Notes on an antibody against an AbrB/MazE/SpoVT family protein

The target was an AbrB/MazE/SpoVT family DNA-binding domain-containing protein from a Saprospiraceae bacterium; the sequence used may be one domain of it.

Target sequence: MKLRTNKNSLRLRLSQKEVASFQQYGSIEECVNFSDQNSDCLRYSLIQADHEQISVTFINNHIRVYVPLAIASKWFADDQIGFDARILLKGEDYLYVLVEKDYQCLVDRPNEDESNNFPNPNAAKC

The site combined a helical stretch (Ser21, Gln23, Gln24, Tyr25), the strand residues after it (Ser27, Ile28, Glu29), further strand residues (Arg43, Ile47, Gln48, Arg64, Tyr66), the loop residues Gly26, Asp50, His51 and Glu52, and Leu69 in another helix. It therefore offered an exposed aromatic ring, a few greasy patches, and charges of both signs.

The binder was an antibody Fv, numbered sequentially along each chain.

Starting heavy and light chains: VH: EVQLQQSGAELVKPGASVKLSCTSSGFTFTGNLMQWVKQRPEEGLEWIGRIWTGIGDTKYDPKFQGKATITVDTSSNTAYLQLNSLTSEDTALYYCTRSTEDHPTIMAYWGQGTLVTVSA VL: DIQMTQSPASLSASVGETVTITCRASGNAEKYVSWFQQKQGKSPQLLVYSADRLADGVPSRFSGSGSGTQYSLKINSLQPEDFGTYYCQHVRLNSYTFGGGTKLEIK

In the starting model, the heavy chain covered Asp50, Ile47, Arg64 and Leu69, while the light chain covered Tyr25 and its neighbors. All structures and effects here were computed, not measured by experiment. Each mutant was compared with the reference, meaning the best design so far.

The first mutant carried arginine in place of heavy-chain Thr53, arginine in place of heavy-chain Gly54, and methionine in place of light-chain Tyr32. Its predicted binding was much worse than that of the reference, which was kept. In the reference, Gly54 gave a backbone hydrogen bond to target Asp50, Thr53 lay near the same residue, and Tyr32 packed against target Tyr25 and Ser27 and hydrogen-bonded to the Ser27 backbone. The mutant's model was too uncertain to show new contacts. Methionine cannot make tyrosine's side-chain hydrogen bond, which may have contributed, but the three mutations were not separated.

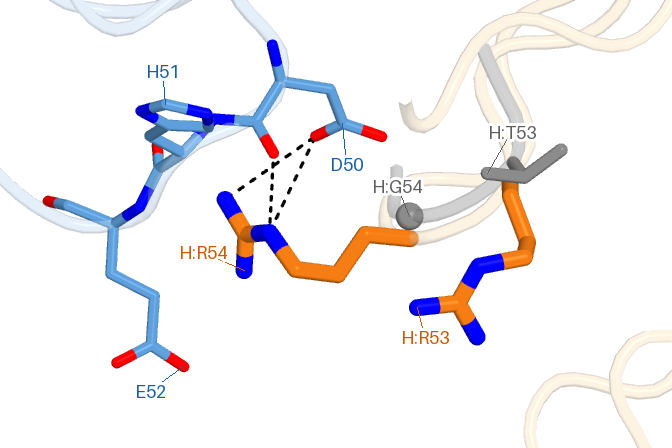
Heavy-chain Thr53 and Gly54 mutated to arginine, near target Asp50, His51 and Glu52, with old side chains in gray, new ones in orange and target residues in blue. Here and below, any dashes link polar atoms that lie close in one sampled model; the description keeps to bonds found in a majority of the models.

The next mutant had asparagine in place of heavy-chain Ile55, methionine in place of light-chain Glu30, and aspartate in place of light-chain Arg53. It was predicted to bind the target much less strongly than the reference, which did not change. Ile55 had packed on target Leu69 and made a backbone hydrogen bond to Asp50; Glu30 had hydrogen-bonded to Ser21 and packed on Tyr25; Arg53 had formed a salt bridge with Glu29. No reliable arrangement emerged for the new side chains. Aspartate at position 53 would set a negative charge facing Glu29, a likely but unproven part of the loss.

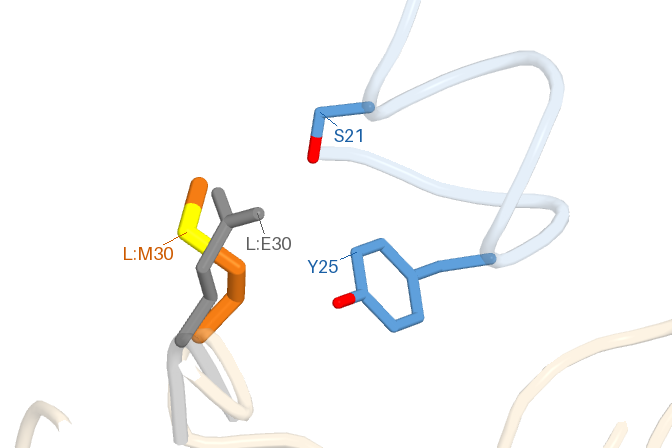
Light-chain Glu30 mutated to methionine, laid onto the earlier design's pose, with target Ser21 and Tyr25.

Another mutant combined leucine in place of heavy-chain Gly31, serine in place of light-chain Ala29, and phenylalanine in place of light-chain Tyr32. With these mutations, the predicted association with the target seemed to deteriorate greatly, and the reference stayed. Gly31 and Ala29 had only slight contact with Asp50 and Tyr25 respectively. Phenylalanine keeps the aromatic ring of Tyr32 but lacks the hydroxyl, so losing the hydrogen bond to Ser27 may have mattered. The model could not settle how the mutant sat, and the mutations could not be told apart.

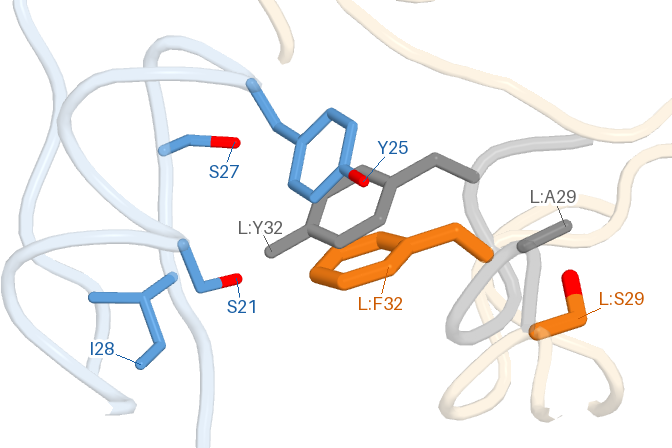
Light-chain Tyr32 mutated to phenylalanine and Ala29 to serine, near target Ser21, Tyr25, Ser27 and Ile28.

Next came threonine in place of heavy-chain Ile55, asparagine in place of heavy-chain Thr105, and proline in place of light-chain Leu93. Predicted binding was much worse than that of the reference, which was retained. Leu93 had packed on target Gly26 and joined its backbone to that of Gln24 by a hydrogen bond. Thr105 had only grazed Tyr25 and Gly26, whereas Ile55 held Leu69 and Asp50. Proline has no backbone hydrogen to donate, which might have disturbed the light-chain contact, though the blame could not be assigned and the new contacts were unclear.

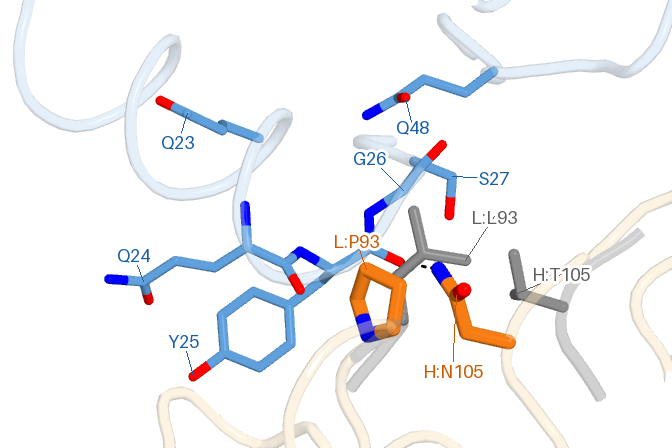
Light-chain Leu93 mutated to proline and heavy-chain Thr105 to asparagine, near target Gln23, Gln24, Tyr25, Gly26, Ser27 and Gln48.

Histidine in place of light-chain Leu93 was then tested alone. This mutant was predicted to bind much less strongly than the reference, which stood. The same leucine contacts with Gln24 and Gly26 were at stake, and no trustworthy replacement for them was modelled. Histidine is more polar than leucine and may suit this spot poorly.

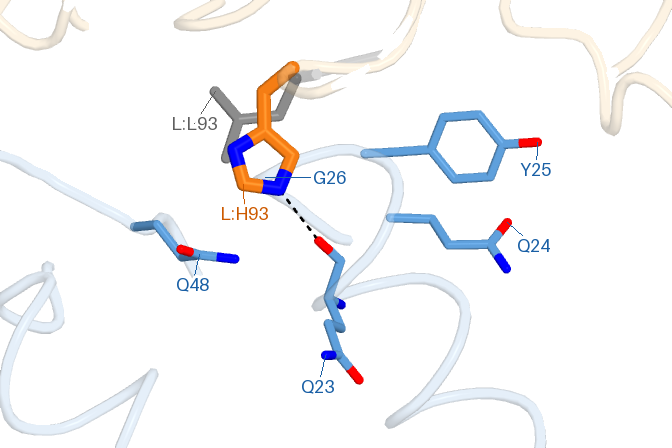
Light-chain Leu93 mutated to histidine, near target Gln23, Gln24, Tyr25, Gly26 and Gln48.

A single mutation put asparagine in place of heavy-chain Gly54. The predicted association seemed to hold at about the level of the reference, so the mutation was not carried forward. Asparagine kept the backbone hydrogen bond to target Asp50, and its side chain packed there and hydrogen-bonded to the Asp50 backbone. Heavy-chain Asn32 also gained packing and a hydrogen bond at Asp50. These extra contacts brought no clear predicted gain, and the model did not show why.

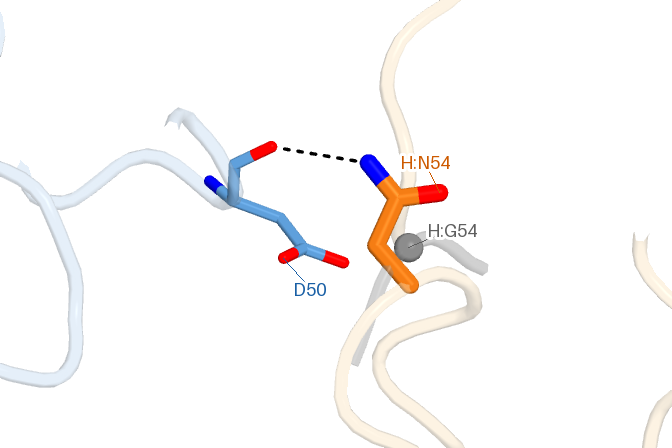
Heavy-chain Gly54 mutated to asparagine, beside target Asp50.

The following mutant had methionine in place of heavy-chain Ile55, methionine in place of heavy-chain Pro104, and asparagine in place of light-chain Leu93. Its predicted binding was much worse than that of the reference, which remained in use. The old side chains had packed on Leu69, Ile47 and Gly26 respectively. Methionine is also hydrophobic, so greasiness alone did not rescue the mutant; polar asparagine at position 93 was perhaps a poor match. The pose was not dependable, and the separate effects remained unknown.

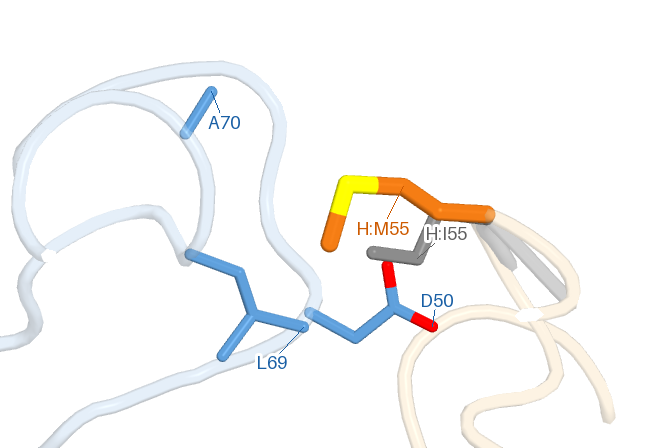
Heavy-chain Ile55 mutated to methionine, laid onto the earlier design's pose, with target Asp50, Leu69 and Ala70.

Serine in place of light-chain Leu93 was examined by itself. The mutant was predicted to bind much less strongly than the reference, which was unchanged. Serine is smaller and more polar than leucine, so lost hydrophobic packing on Gly26 is a reasonable explanation. Whether the backbone bond to Gln24 survived could not be judged from the uncertain model.

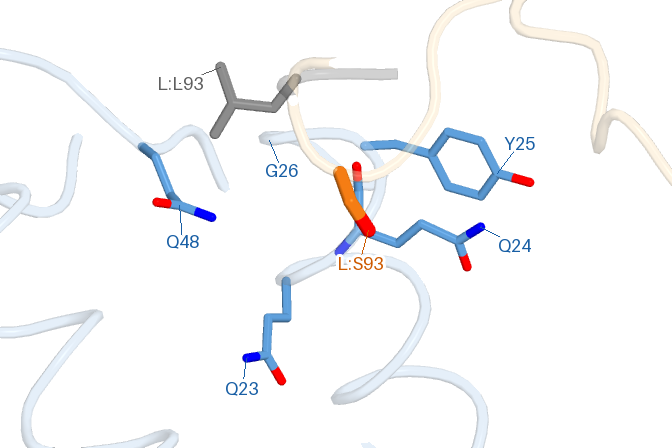
Light-chain Leu93 mutated to serine, laid onto the earlier design's pose, with target Gln23, Gln24, Tyr25, Gly26 and Gln48.

Asparagine in place of light-chain Val91 was also a single mutation. With it, the predicted association seemed to deteriorate greatly, and the reference was kept. Val91 had made only slight contact with target Tyr25, so the known contacts do not account for so large an effect, and the mutant gave no firm new ones.

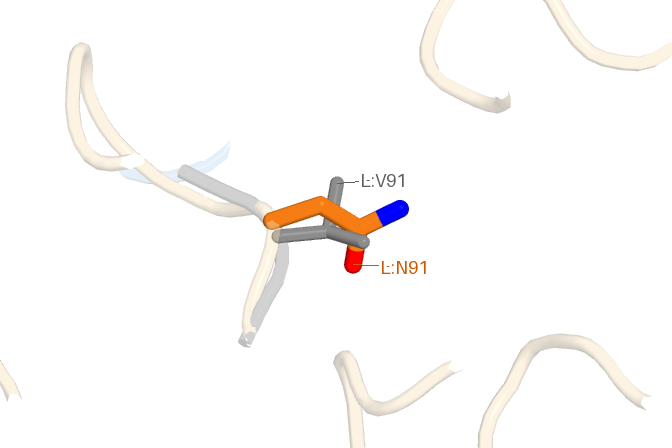
Light-chain Val91 mutated to asparagine, laid onto the earlier design's pose, with no target residue close enough to be drawn.

Tyrosine in place of light-chain Arg92 followed, again alone. Predicted binding was much worse than that of the reference, which therefore stayed. Arg92 had packed across Gln24 and Tyr25. Tyrosine gives up arginine's positive charge and its long, flexible chain, and that may explain the loss, although the mutant's own contacts could not be modelled with confidence.

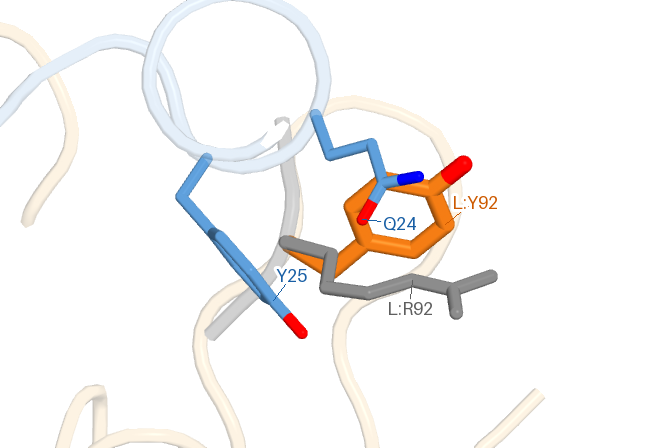
Light-chain Arg92 mutated to tyrosine, near target Gln24 and Tyr25.

The next mutant joined tyrosine in place of heavy-chain Phe29, lysine in place of heavy-chain Gly31, and arginine in place of light-chain Tyr32. It was predicted to bind more strongly than the reference, and all three mutations were carried forward in the new reference. Lys31 packed on target Asp50 and formed a salt bridge with Glu52, where glycine had offered almost nothing. Arg32 kept the Tyr25 packing and the hydrogen bond to the Ser27 backbone, gave up packing on Ser27, and added a hydrogen bond to Ser21. Position 29 had no steady target contact before or after. Lysine's charge suits this acidic patch, but the gain belongs to the three mutations together.

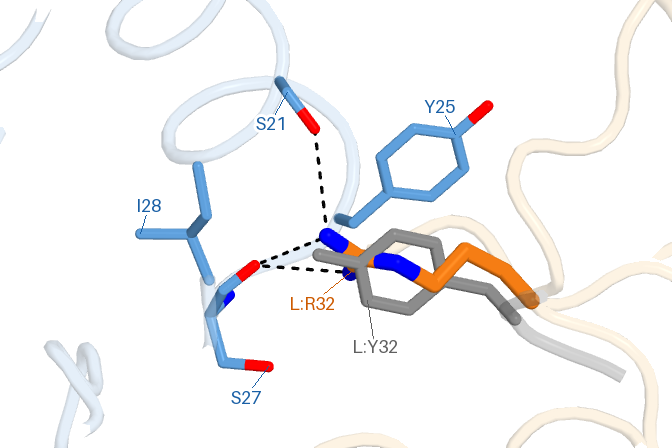
Light-chain Tyr32 mutated to arginine, near target Ser21, Tyr25, Ser27 and Ile28.

On this new reference, isoleucine was placed at light-chain position 93 instead of leucine. The predicted association seemed to hold, about equal to the reference, and leucine was retained. Both residues kept the backbone hydrogen bond to Gln24. They are similar in size and greasiness, which probably explains the small effect.

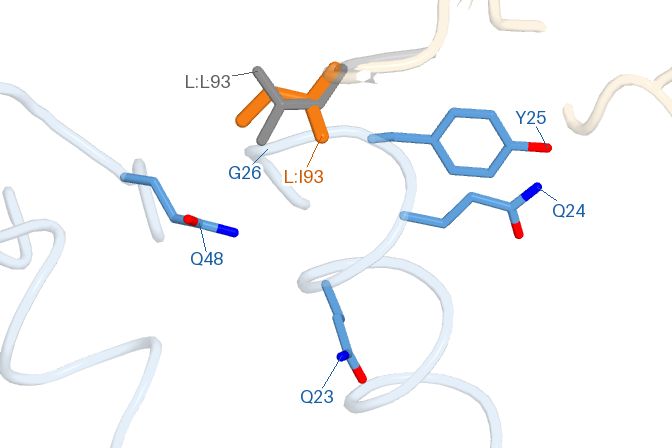
Light-chain Leu93 mutated to isoleucine, near target Gln23, Gln24, Tyr25, Gly26 and Gln48.

Another mutant had phenylalanine in place of heavy-chain Glu101, phenylalanine in place of light-chain Asn28, and tryptophan in place of light-chain Ala29. Predicted binding was much worse than that of the reference, which stayed as it was. Glu101 had hydrogen-bonded to target His51 and packed on His51 and Tyr66; the two light-chain residues had only brushed Tyr25. Phenylalanine cannot replace glutamate's charge or hydrogen bond, a plausible cause of some of the loss. The bulky light-chain mutations may have contributed too, and the model was too unsure to decide.

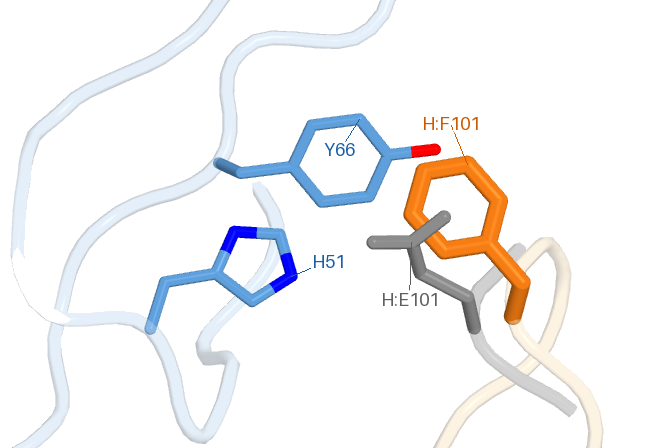
Heavy-chain Glu101 mutated to phenylalanine, laid onto the earlier design's pose, with target His51 and Tyr66.

Asparagine in place of light-chain Arg32 tested that position alone. The mutant was predicted to bind about as strongly as the reference, and arginine was kept. Asparagine still packed on Tyr25 but lost the hydrogen bonds to Ser21 and the Ser27 backbone. Those bonds therefore appeared to add little in the model.

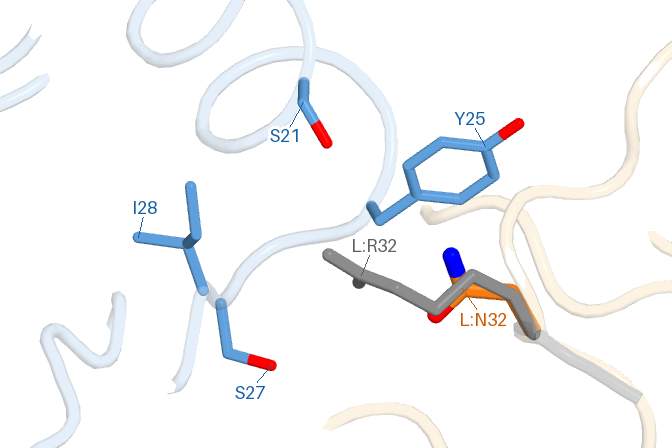
Light-chain Arg32 mutated to asparagine, near target Ser21, Tyr25, Ser27 and Ile28.

The last mutant had proline in place of heavy-chain Thr105. With this mutation, the predicted association seemed to improve, and proline was carried forward. Threonine had lightly touched Tyr25 and Gly26; proline touched only Tyr25, just as lightly. The contacts do not explain the gain. Proline's stiffer backbone might have helped the loop, but that is only a possibility.

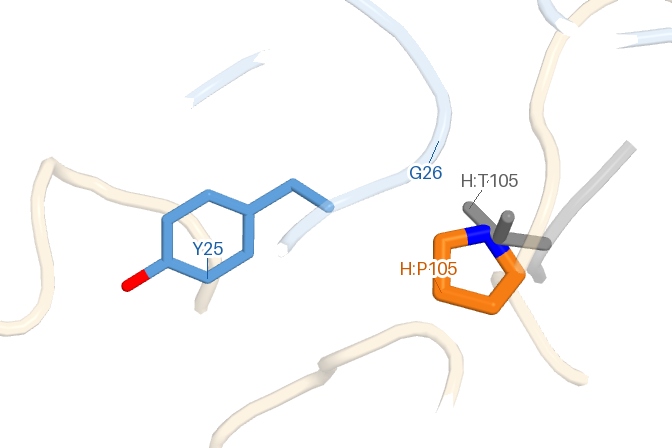
Heavy-chain Thr105 mutated to proline, near target Tyr25 and Gly26.

The overall best design thus carried heavy-chain Tyr29, Lys31 and Pro105 and light-chain Arg32, and its predicted binding was far better than that of the starting design.

Final heavy and light chains: VH: EVQLQQSGAELVKPGASVKLSCTSSGFTYTKNLMQWVKQRPEEGLEWIGRIWTGIGDTKYDPKFQGKATITVDTSSNTAYLQLNSLTSEDTALYYCTRSTEDHPPIMAYWGQGTLVTVSA VL: DIQMTQSPASLSASVGETVTITCRASGNAEKRVSWFQQKQGKSPQLLVYSADRLADGVPSRFSGSGSGTQYSLKINSLQPEDFGTYYCQHVRLNSYTFGGGTKLEIK

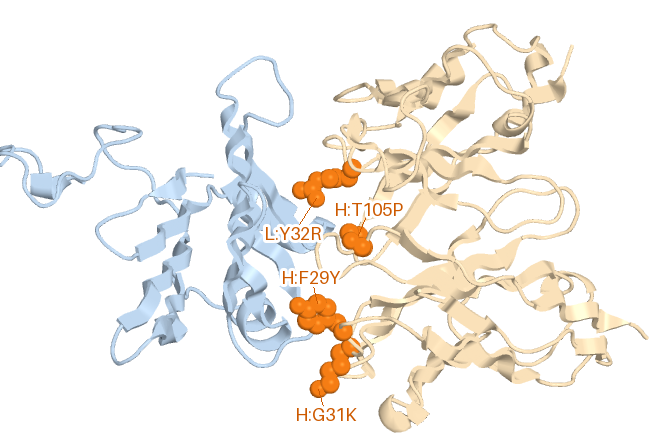
The whole final complex, with the target in pale blue, the binder in pale orange, and the side chains that differ from the start as orange spheres.

Taken together, the predictions favor a binder that meets two regions of this target at once. Around target Asp50, they favor close backbone contact from heavy-chain positions 53 and 54, with lysine at 31 adding a positive charge; glycine and asparagine served about equally at 54. Isoleucine at heavy-chain 55 packs on Leu69, and the mutants that replaced it with asparagine, threonine or methionine all fared badly, though always alongside other mutations. Nearby, heavy-chain Glu101 and Asp102 suit His51 and Arg64, while Pro104 covers Ile47.

Around Tyr25, light-chain position 93 wants a mid-sized aliphatic residue, leucine or isoleucine; histidine and serine each did poorly alone. Arg92 is worth keeping over tyrosine, and Val91 over asparagine. Position 32 accepted arginine or asparagine equally, whereas methionine and phenylalanine appeared only in weaker combinations, so a polar side chain is the safer choice. Light-chain Arg53 pairs with Glu29, and an acidic residue there is best avoided, though that too was tested only in company. Proline at heavy-chain 105 is favored for reasons the contacts leave open.